# Recognizing a Myxococcota peptidyl-prolyl cis-trans isomerase

The site on this peptidyl-prolyl cis-trans isomerase from Myxococcota poses a problem of mixed chemistry. Aromatic and aliphatic side chains lie among acidic loops, exposed backbone groups and a histidine-rich tail. A binder, here a 70-residue miniprotein, must cover the nonpolar surface without leaving polar groups stripped of water and unpaired.

Target sequence: MSQSIAEGMVVGYRFTMIRREDGEELGGSPDGETDFYLHGAENIPPGLEAGLEGHKVGDKFQIDVDAAEGFGDRQDIEPIQVERSQFGEGDELEVGASVVAESDDGEPFLLFVVDFDDDKVVLDPNHPLAGVDLRFDVEVVSVRDATESEREHGHPHEGHHHHDH

Starting binder: LRYLRDDLSPAARERARRAVAENETGFPVVIPGEGGLYYLPDINADGELIVLEMTPYEAWMVEMAERLFR

Structure prediction before any mutation:
Amino acid sequence: MSQSIAEGMVVGYRFTMIRREDGEELGGSPDGETDFYLHGAENIPPGLEAGLEGHKVGDKFQIDVDAAEGFGDRQDIEPIQVERSQFGEGDELEVGASVVAESDDGEPFLLFVVDFDDDKVVLDPNHPLAGVDLRFDVEVVSVRDATESEREHGHPHEGHHHHDH
Amino acid sequence: LRYLRDDLSPAARERARRAVAENETGFPVVIPGEGGLYYLPDINADGELIVLEMTPYEAWMVEMAERLFR
Repeated sequence: MSQSIAEGMVVGYRFTMIRREDGEELGGSPDGETDFYLHGAENIPPGLEAGLEGHKVGDKFQIDVDAAEGFGDRQDIEPIQVERSQFGEGDELEVGASVVAESDDGEPFLLFVVDFDDDKVVLDPNHPLAGVDLRFDVEVVSVRDATESEREHGHPHEGHHHHDH
Repeated sequence: LRYLRDDLSPAARERARRAVAENETGFPVVIPGEGGLYYLPDINADGELIVLEMTPYEAWMVEMAERLFR
């Protein structure tokens, strides 16, 4: 029997992210795959989680998520240029890849590759979708109570992401 | 987001190393970690395994950046 999405449930869903400004499809669930999260455990953006609350298996709908409740507002921080040679000589680079940097205090933080050539790499502390107002086209695929282990660990144990090493 | 230095079990270390070795993409690999967290492993220039611990939300953010360009 179908349950409504509520705190403590593992939700399987499929989605497409759309930039609201111009309607461009940005990405989403890979073909043939279902994404999973534990509702109420801060696994996904707060705006997306709020929009999923109360839905049931088989529902198809849209959720508008403003940047503040999505990937965050864009911070006024300049991108950084670094020499390509600071990466390992055999390292592959892709735009959108996460790179770990270290603050003066020794704390790690993420940067995102926004551009590169043979000589330089441009890294941005802002997530690529920071500041973007989004629409999610969503289909709810499954809803179940989380196991005690999943509740304790704060995320689902579904294995579908094994294909994404 | 924090470094895992001596906190990583031998089994988790091997799993992380294998994930990096098998990665054929230009994107980082994120794997399930212990204690409800996720790991972001990498190999530095000296061949040393470096692993960061991520919250589920941080892992989701990394994955979504990757999906924009896949």

The structures are models, and every effect on binding comes from computation, not experiment. Each mutant is made from the running best, initially the starting binder, and compared with it.

## Helix 2 and a nearby loop

The first mutant is p.Pro56His/p.Met64Tyr. In the binder's helix 2, Pro56 rests on target Asn43, and Met64 lies against target Phe15, Met17 and Phe71. Should the binder carry both substitutions, its predicted affinity falls sharply.

His56 hydrogen-bonds to Asn43 and reaches target His155, while Tyr64 trades Phe71 for a hydrogen bond to the target's Gly28 backbone. Binder Trp60 loses target Ile44 and Leu48. The new polar bonds may be poor compensation for disturbed nonpolar packing, though either substitution could be responsible.

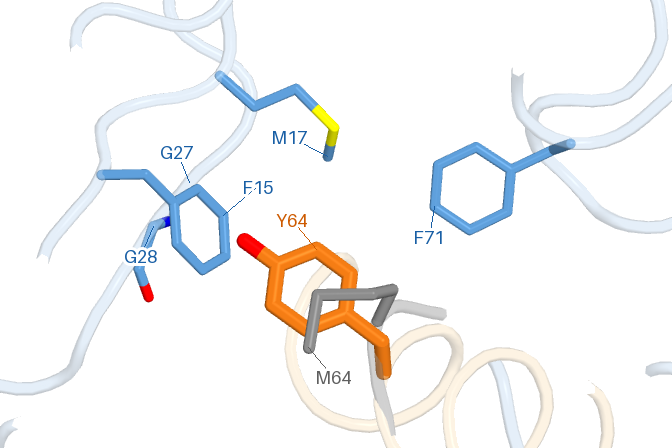
Close-up of p.Met64Tyr, with the old side chain gray, the new one orange, and target residues including Phe15, Met17, Gly28 and Phe71 blue. Each close-up shows one of several predicted models, with close polar atoms joined by dashes; the text counts only contacts that most of the models share.

The substitution p.Ala45Arg alters a binder loop residue with no steady target contact. With it, the binder may well bind more avidly, the model suggests, and this mutant becomes the running best.

Arg45 finds no steady partner either, although binder Ile50 now meets target Pro108. A positive charge could suit this acidic target at a distance, but the contacts do not establish a cause.

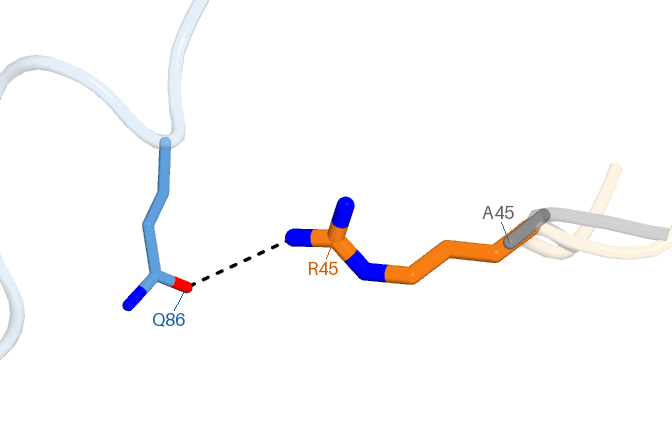
The p.Ala45Arg site near target Gln86, with the old binder laid onto the new pose.

In p.Pro56Gln/p.Ala65Ser, the binder gives up the proline beside target Asn43 and an alanine tucked against target Gly96, Phe112, His127 and Pro128. Carrying the pair, it is predicted to bind far worse than the running best.

Gln56 touches Asn43 and His155. Ser65 hydrogen-bonds to the Gly96 backbone but leaves His127. A hydroxyl may fit this snug, largely nonpolar spot badly, but losing proline could equally explain the result.

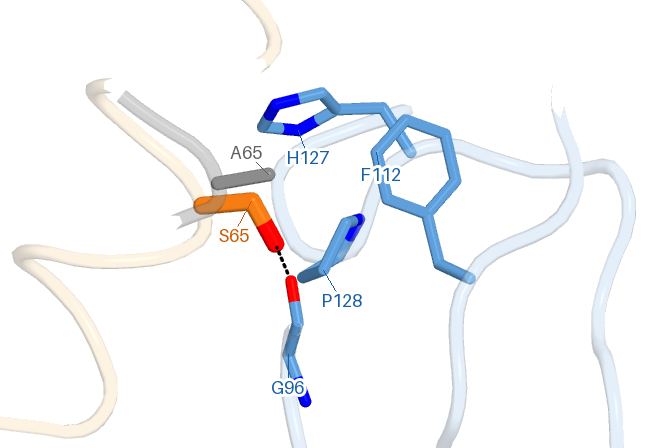
Close-up of p.Ala65Ser with target Gly96, Phe112, His127 and Pro128.

Consider p.Ala59Thr, at a helix 2 position that has no regular contact with the target. Relative to the running best, computed affinity is greatly lowered.

Thr59 makes no lasting contact, yet the pose shifts and the backbone hydrogen bond between binder Thr25 and target Glu92 disappears. Threonine's branched side chain suits helices less well than alanine's, so the cost may arise within the binder.

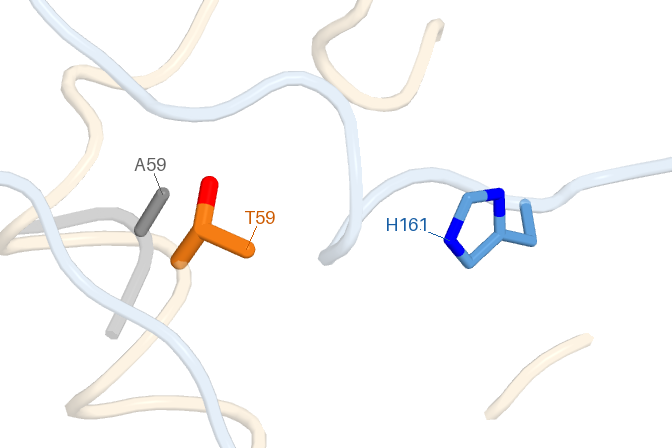
Close-up of p.Ala59Thr with target His161.

## The target's tail and the binder's strands

The mutant p.Tyr38Asp/p.Glu63Gly replaces a strand 2 tyrosine that packs against and hydrogen-bonds to target His155, and a helix 2 glutamate that grazes target His162 and His163. Should the binder carry these changes, its affinity is expected to fall.

Asp38 keeps a hydrogen bond to His155 without the packing, Gly63 touches nothing steadily, and the pose moves. Both the missing ring and a helix loosened by glycine are plausible causes.

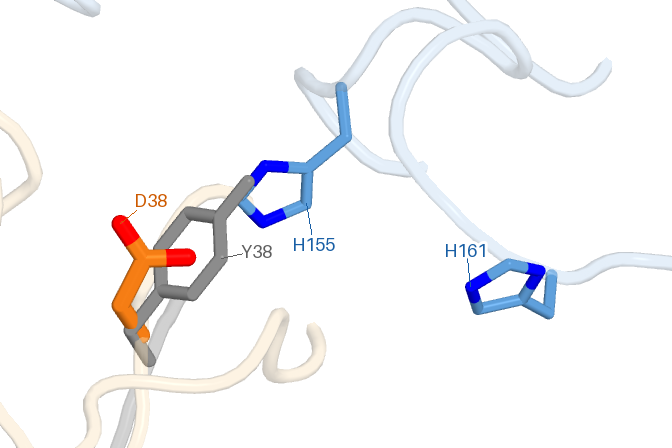
Close-up of p.Tyr38Asp with target His155 and His161.

The substitution p.Glu63Gln addresses that lightly touching glutamate alone, keeping its size but removing its charge. With it, the modelled binder may well hold the target less avidly.

Gln63 has no steady partner. The pose shifts, and binder Phe27 loses target Phe87 and Asp91. The carboxylate may help position the binder beside the histidines, though so faint a contact is weak evidence.

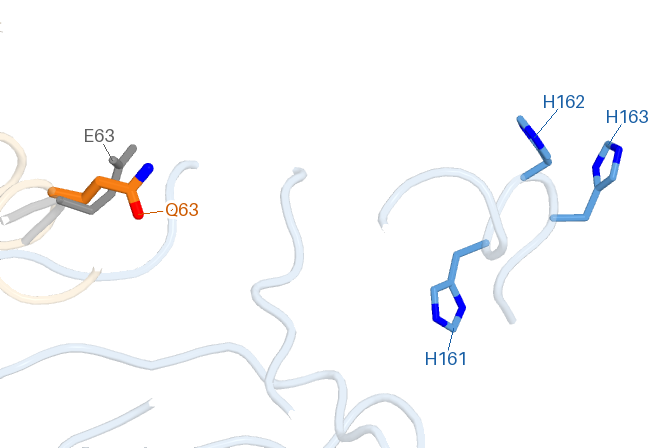
Close-up of p.Glu63Gln with target His161, His162 and His163.

In p.Asp42Lys, the charge reverses at a strand 2 residue lying against target Val100. Carrying it, the binder is computed to bind worse than the running best.

Lys42 retains Val100 and hydrogen-bonds to its backbone, but binder Pro28 loses target Ser98 and binder Val62 loses target Phe112. The longer side chain may unsettle packing elsewhere; added positive charge is apparently no general remedy.

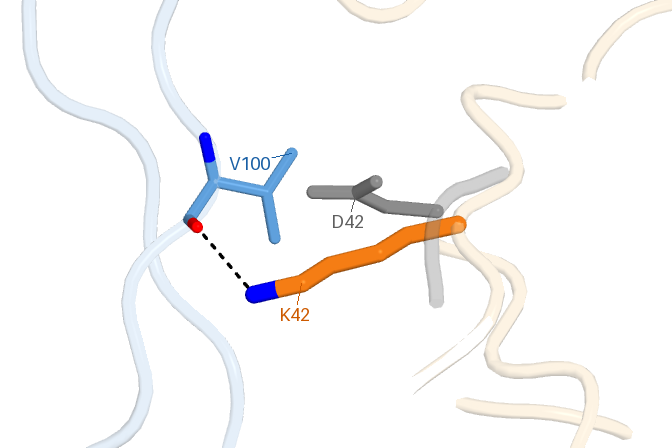
Close-up of p.Asp42Lys with target Val100.

Consider p.Val30Leu/p.Ile50Val. The backbone of binder loop residue Val30 hydrogen-bonds to target His163, and Ile50, in strand 3, lies against target Glu102 and Pro108. Predicted affinity is lowered relative to the running best.

Neither replacement keeps a steady contact. Valine is probably too short to reach from position 50, but its effect cannot be separated from the loop change.

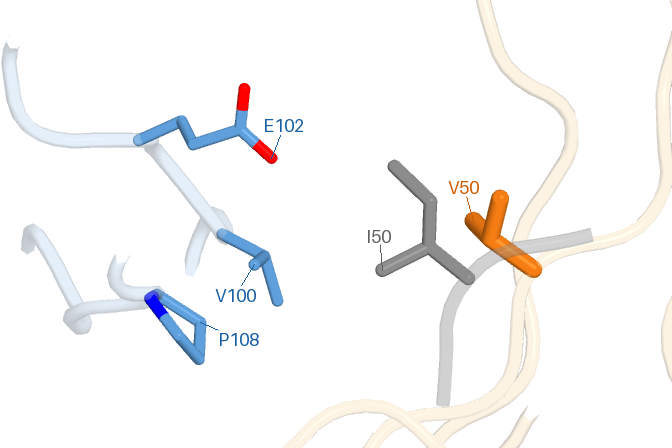
Close-up of p.Ile50Val with target Val100, Glu102 and Pro108.

## The helix face and the binder's loops

The mutant p.Met61Ile/p.Glu66Tyr returns to helix 2. Met61 contacts target Phe71 and hydrogen-bonds through its backbone to target His127, while Glu66 hydrogen-bonds to target His163. Should the binder carry this pair, its modelled affinity drops steeply.

Ile61 preserves methionine's contacts and also packs against His127, whereas Tyr66 gives up His163 and only brushes target Gly96. The lost hydrogen bond, or a branched residue straining the helix, could account for the drop.

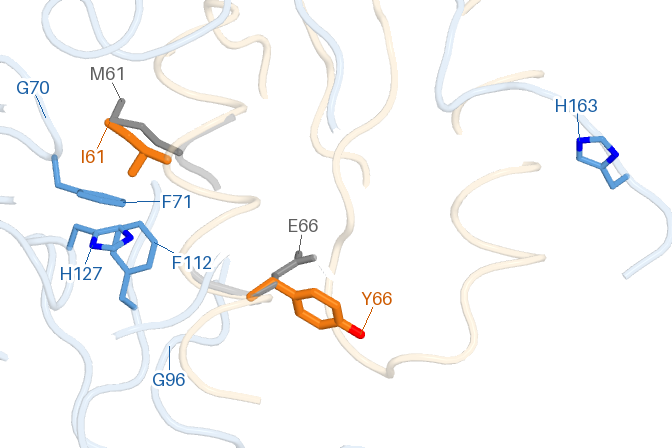
Close-up of p.Met61Ile/p.Glu66Tyr with target residues including Phe71, Gly96, His127 and His163.

The substitution p.Arg45Gly removes the loop arginine, which has no steady target partner. With it, the binder may well bind less avidly, according to the prediction.

Gly45 is likewise out of contact, but binder Phe27 loses target Asp91, Glu92 and Val99. Greater loop flexibility might disturb the fit indirectly.

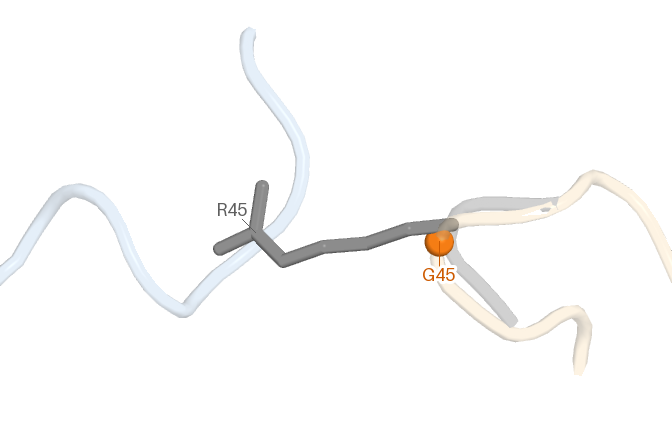
The p.Arg45Gly site, with the old binder laid onto the new pose and no target residue close enough to draw.

In p.Thr25Ile/p.Leu68Met, two binder loop residues change. Thr25 lies against target Glu92 and pairs with it backbone to backbone, while Leu68 touches target Leu26, Pro128 and Leu129. Carrying both substitutions, the binder is expected to bind worse than the running best.

Ile25 merely skims Glu92, and Met68 loses Leu26. Each weakens a local fit, so both may contribute.

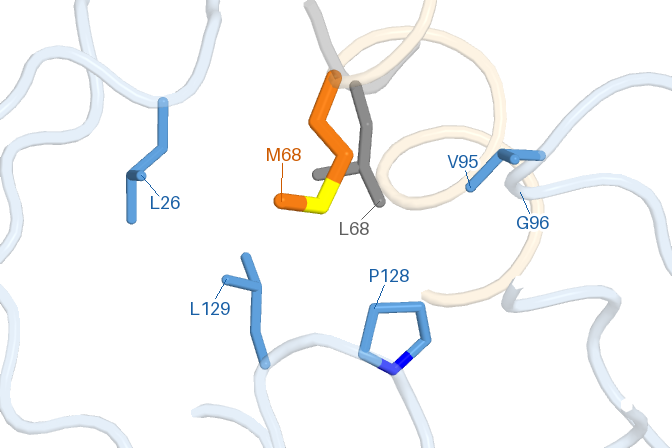
Close-up of p.Leu68Met with target residues including Leu26, Pro128 and Leu129.

## Strand 2 and its surroundings

Consider p.Tyr38Phe, which deletes the hydroxyl from the ring that packs against and hydrogen-bonds to target His155. Relative to the running best, computed affinity is neither appreciably raised nor lowered, and the substitution is not kept.

Phe38 maintains the packing without the hydrogen bond. Since aspartate does the reverse in a mutant that fares worse, the ring is probably the more useful feature.

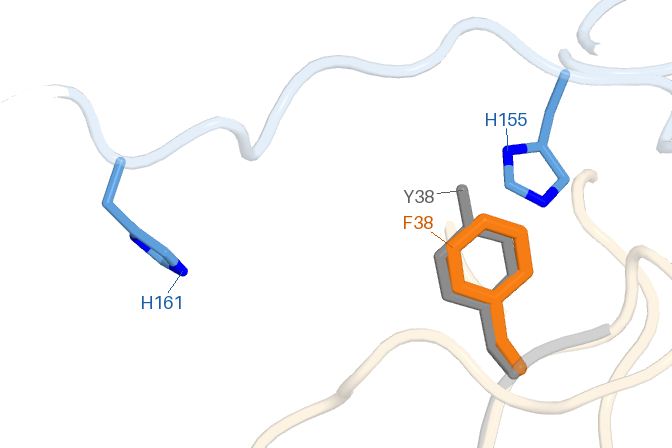
Close-up of p.Tyr38Phe with target His155 and His161.

The mutant p.Ile43Val/p.Arg45Ala shortens a strand 2 residue and restores the loop's original alanine; neither old side chain steadily touches the target. Should the binder carry both, its predicted affinity holds about steady, so Ile43 and Arg45 stay.

The replacements also lack steady contacts. This result casts doubt on a specific need for arginine, unless Val43 offsets its loss.

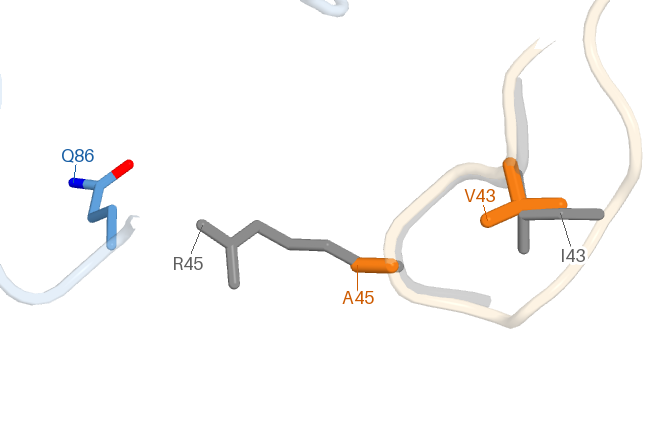
Close-up of p.Ile43Val/p.Arg45Ala with target Gln86.

In p.Val29Pro/p.Tyr38Phe, the tyrosine beside target His155 changes together with a binder loop valine that rests on target His163. With this pair, the binder may well bind less avidly in the model.

Phe38 contacts His155 and target His160, Pro29 scarcely reaches His163, and binder Phe27 loses target Phe87 and Asp91. Because p.Tyr38Phe alone is neutral, proline is the likelier cause, perhaps by constraining the loop that carries Phe27.

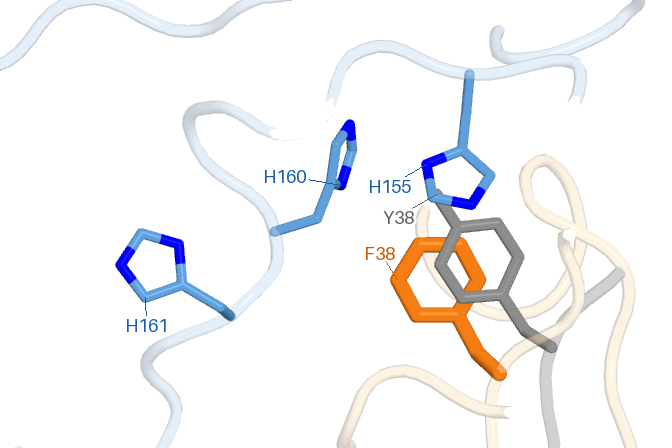
Close-up of p.Tyr38Phe in the double mutant, with target His155, His160 and His161.

## The ends of helix 2

The substitution p.Pro56Lys changes only the proline resting on target Asn43. Carrying it, the binder is predicted to bind much worse than the running best.

Lys56 touches Asn43 and target His155, but the pose shifts and binder Phe27 loses target Ala97 and Val99. Every mutant lacking Pro56 fares far worse, suggesting that its compact, rigid ring seats the start of the helix.

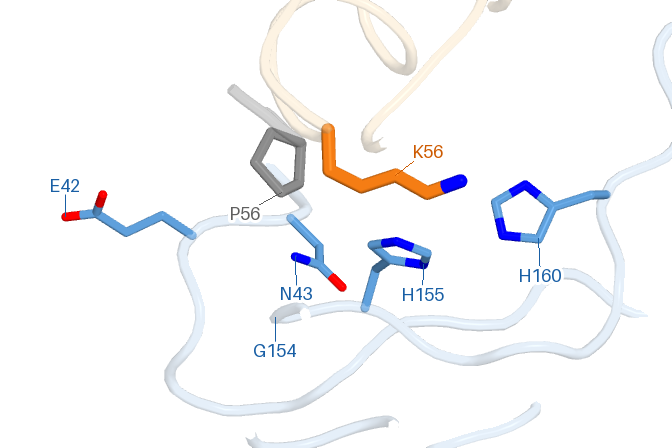
Close-up of p.Pro56Lys with target residues including Glu42, Asn43 and His155.

Consider p.Glu63Asp/p.Arg67Lys, which preserves both charges. Binder Glu63 grazes the target's tail, while Arg67 forms a salt bridge with target Asp35, hydrogen-bonds to the Gly28 backbone and lies against Pro30. Relative to the running best, modelled affinity is lowered.

Asp63 has no steady contact, and Lys67 only brushes Asp35. Lysine probably cannot reproduce the reach and multiple hydrogen bonds of arginine's guanidinium group, although the shorter acid may also cost something.

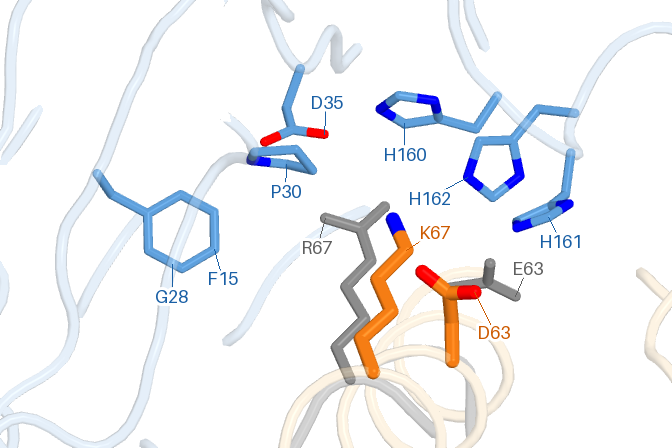
Close-up of p.Glu63Asp/p.Arg67Lys with target residues including Gly28, Pro30, Asp35 and His162.

In p.Leu37Tyr/p.Tyr57Arg, the strand 2 leucine has no steady target contact. Binder Tyr57 lies against target Ile44, Pro45 and Pro46, hydrogen-bonds to the Gly70 backbone, and pairs backbone to backbone with Glu42. Should the binder carry these substitutions, its predicted affinity rises, and the mutant becomes the running best.

Arg57 keeps Ile44, Pro45 and the backbone pairing. It gives up Pro46 and Gly70, but packs against Glu42 and hydrogen-bonds to the Ile44 backbone. Tyr37 lightly touches target His155. A long cationic side chain plausibly suits this partly nonpolar, partly acidic patch, but neither substitution is tested alone.

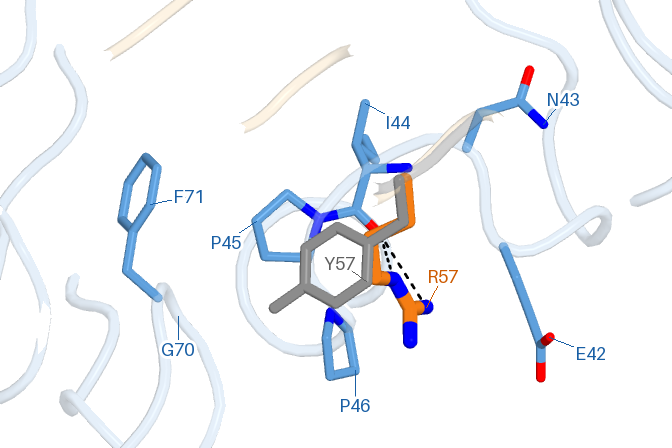
Close-up of p.Tyr57Arg with target residues including Glu42, Ile44, Pro45 and Gly70.

## What the target wants

The best design overall is p.Leu37Tyr/p.Ala45Arg/p.Tyr57Arg. It has a confidently modelled interface and is predicted to bind far better than the starting binder.

Final binder: LRYLRDDLSPAARERARRAVAENETGFPVVIPGEGGYYYLPDINRDGELIVLEMTPREAWMVEMAERLFR

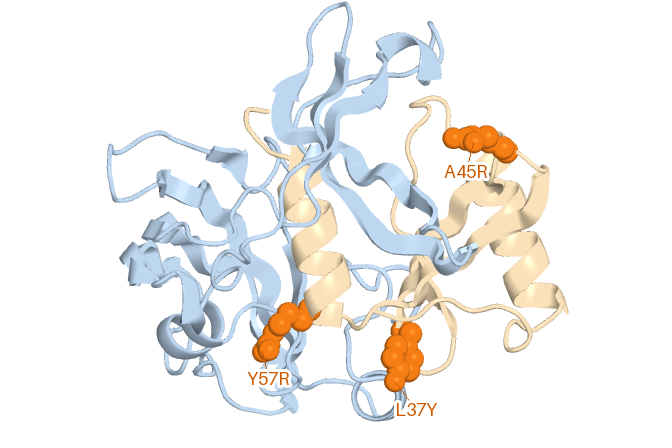
The final complex, with the target pale blue, the binder pale orange, and side chains that differ from the start shown as orange spheres.

The predictions favor a largely nonpolar face on helix 2. Binder Trp60, never substituted, contacts target Phe15, Ile44, Pro45, Leu48, Phe71 and Phe136 and hydrogen-bonds to Tyr13. The best design retains flexible methionines at 61 and 64, small Ala65 and Leu68, although these are tested only in pairs. A second anchor is the binder's loop, where Thr25 pairs with target Glu92 and Phe27, also unvaried, spreads from target Phe87 to Val99.

Around these anchors, the models favor proline at binder position 56, alanine at 59, glutamate at 63, aspartate at 42 and an aromatic ring at 38. Paired substitutions support Ile50, Arg67 facing target Asp35, and Arg57 together with Tyr37. The case for Arg45 is less secure.

They disfavor long polar replacements for Pro56, branching at 59, glycine at 45 and probably proline at 29. A new hydrogen bond is no assurance of better predicted binding when packing is lost elsewhere, and a residue with no target contact is not necessarily free to change.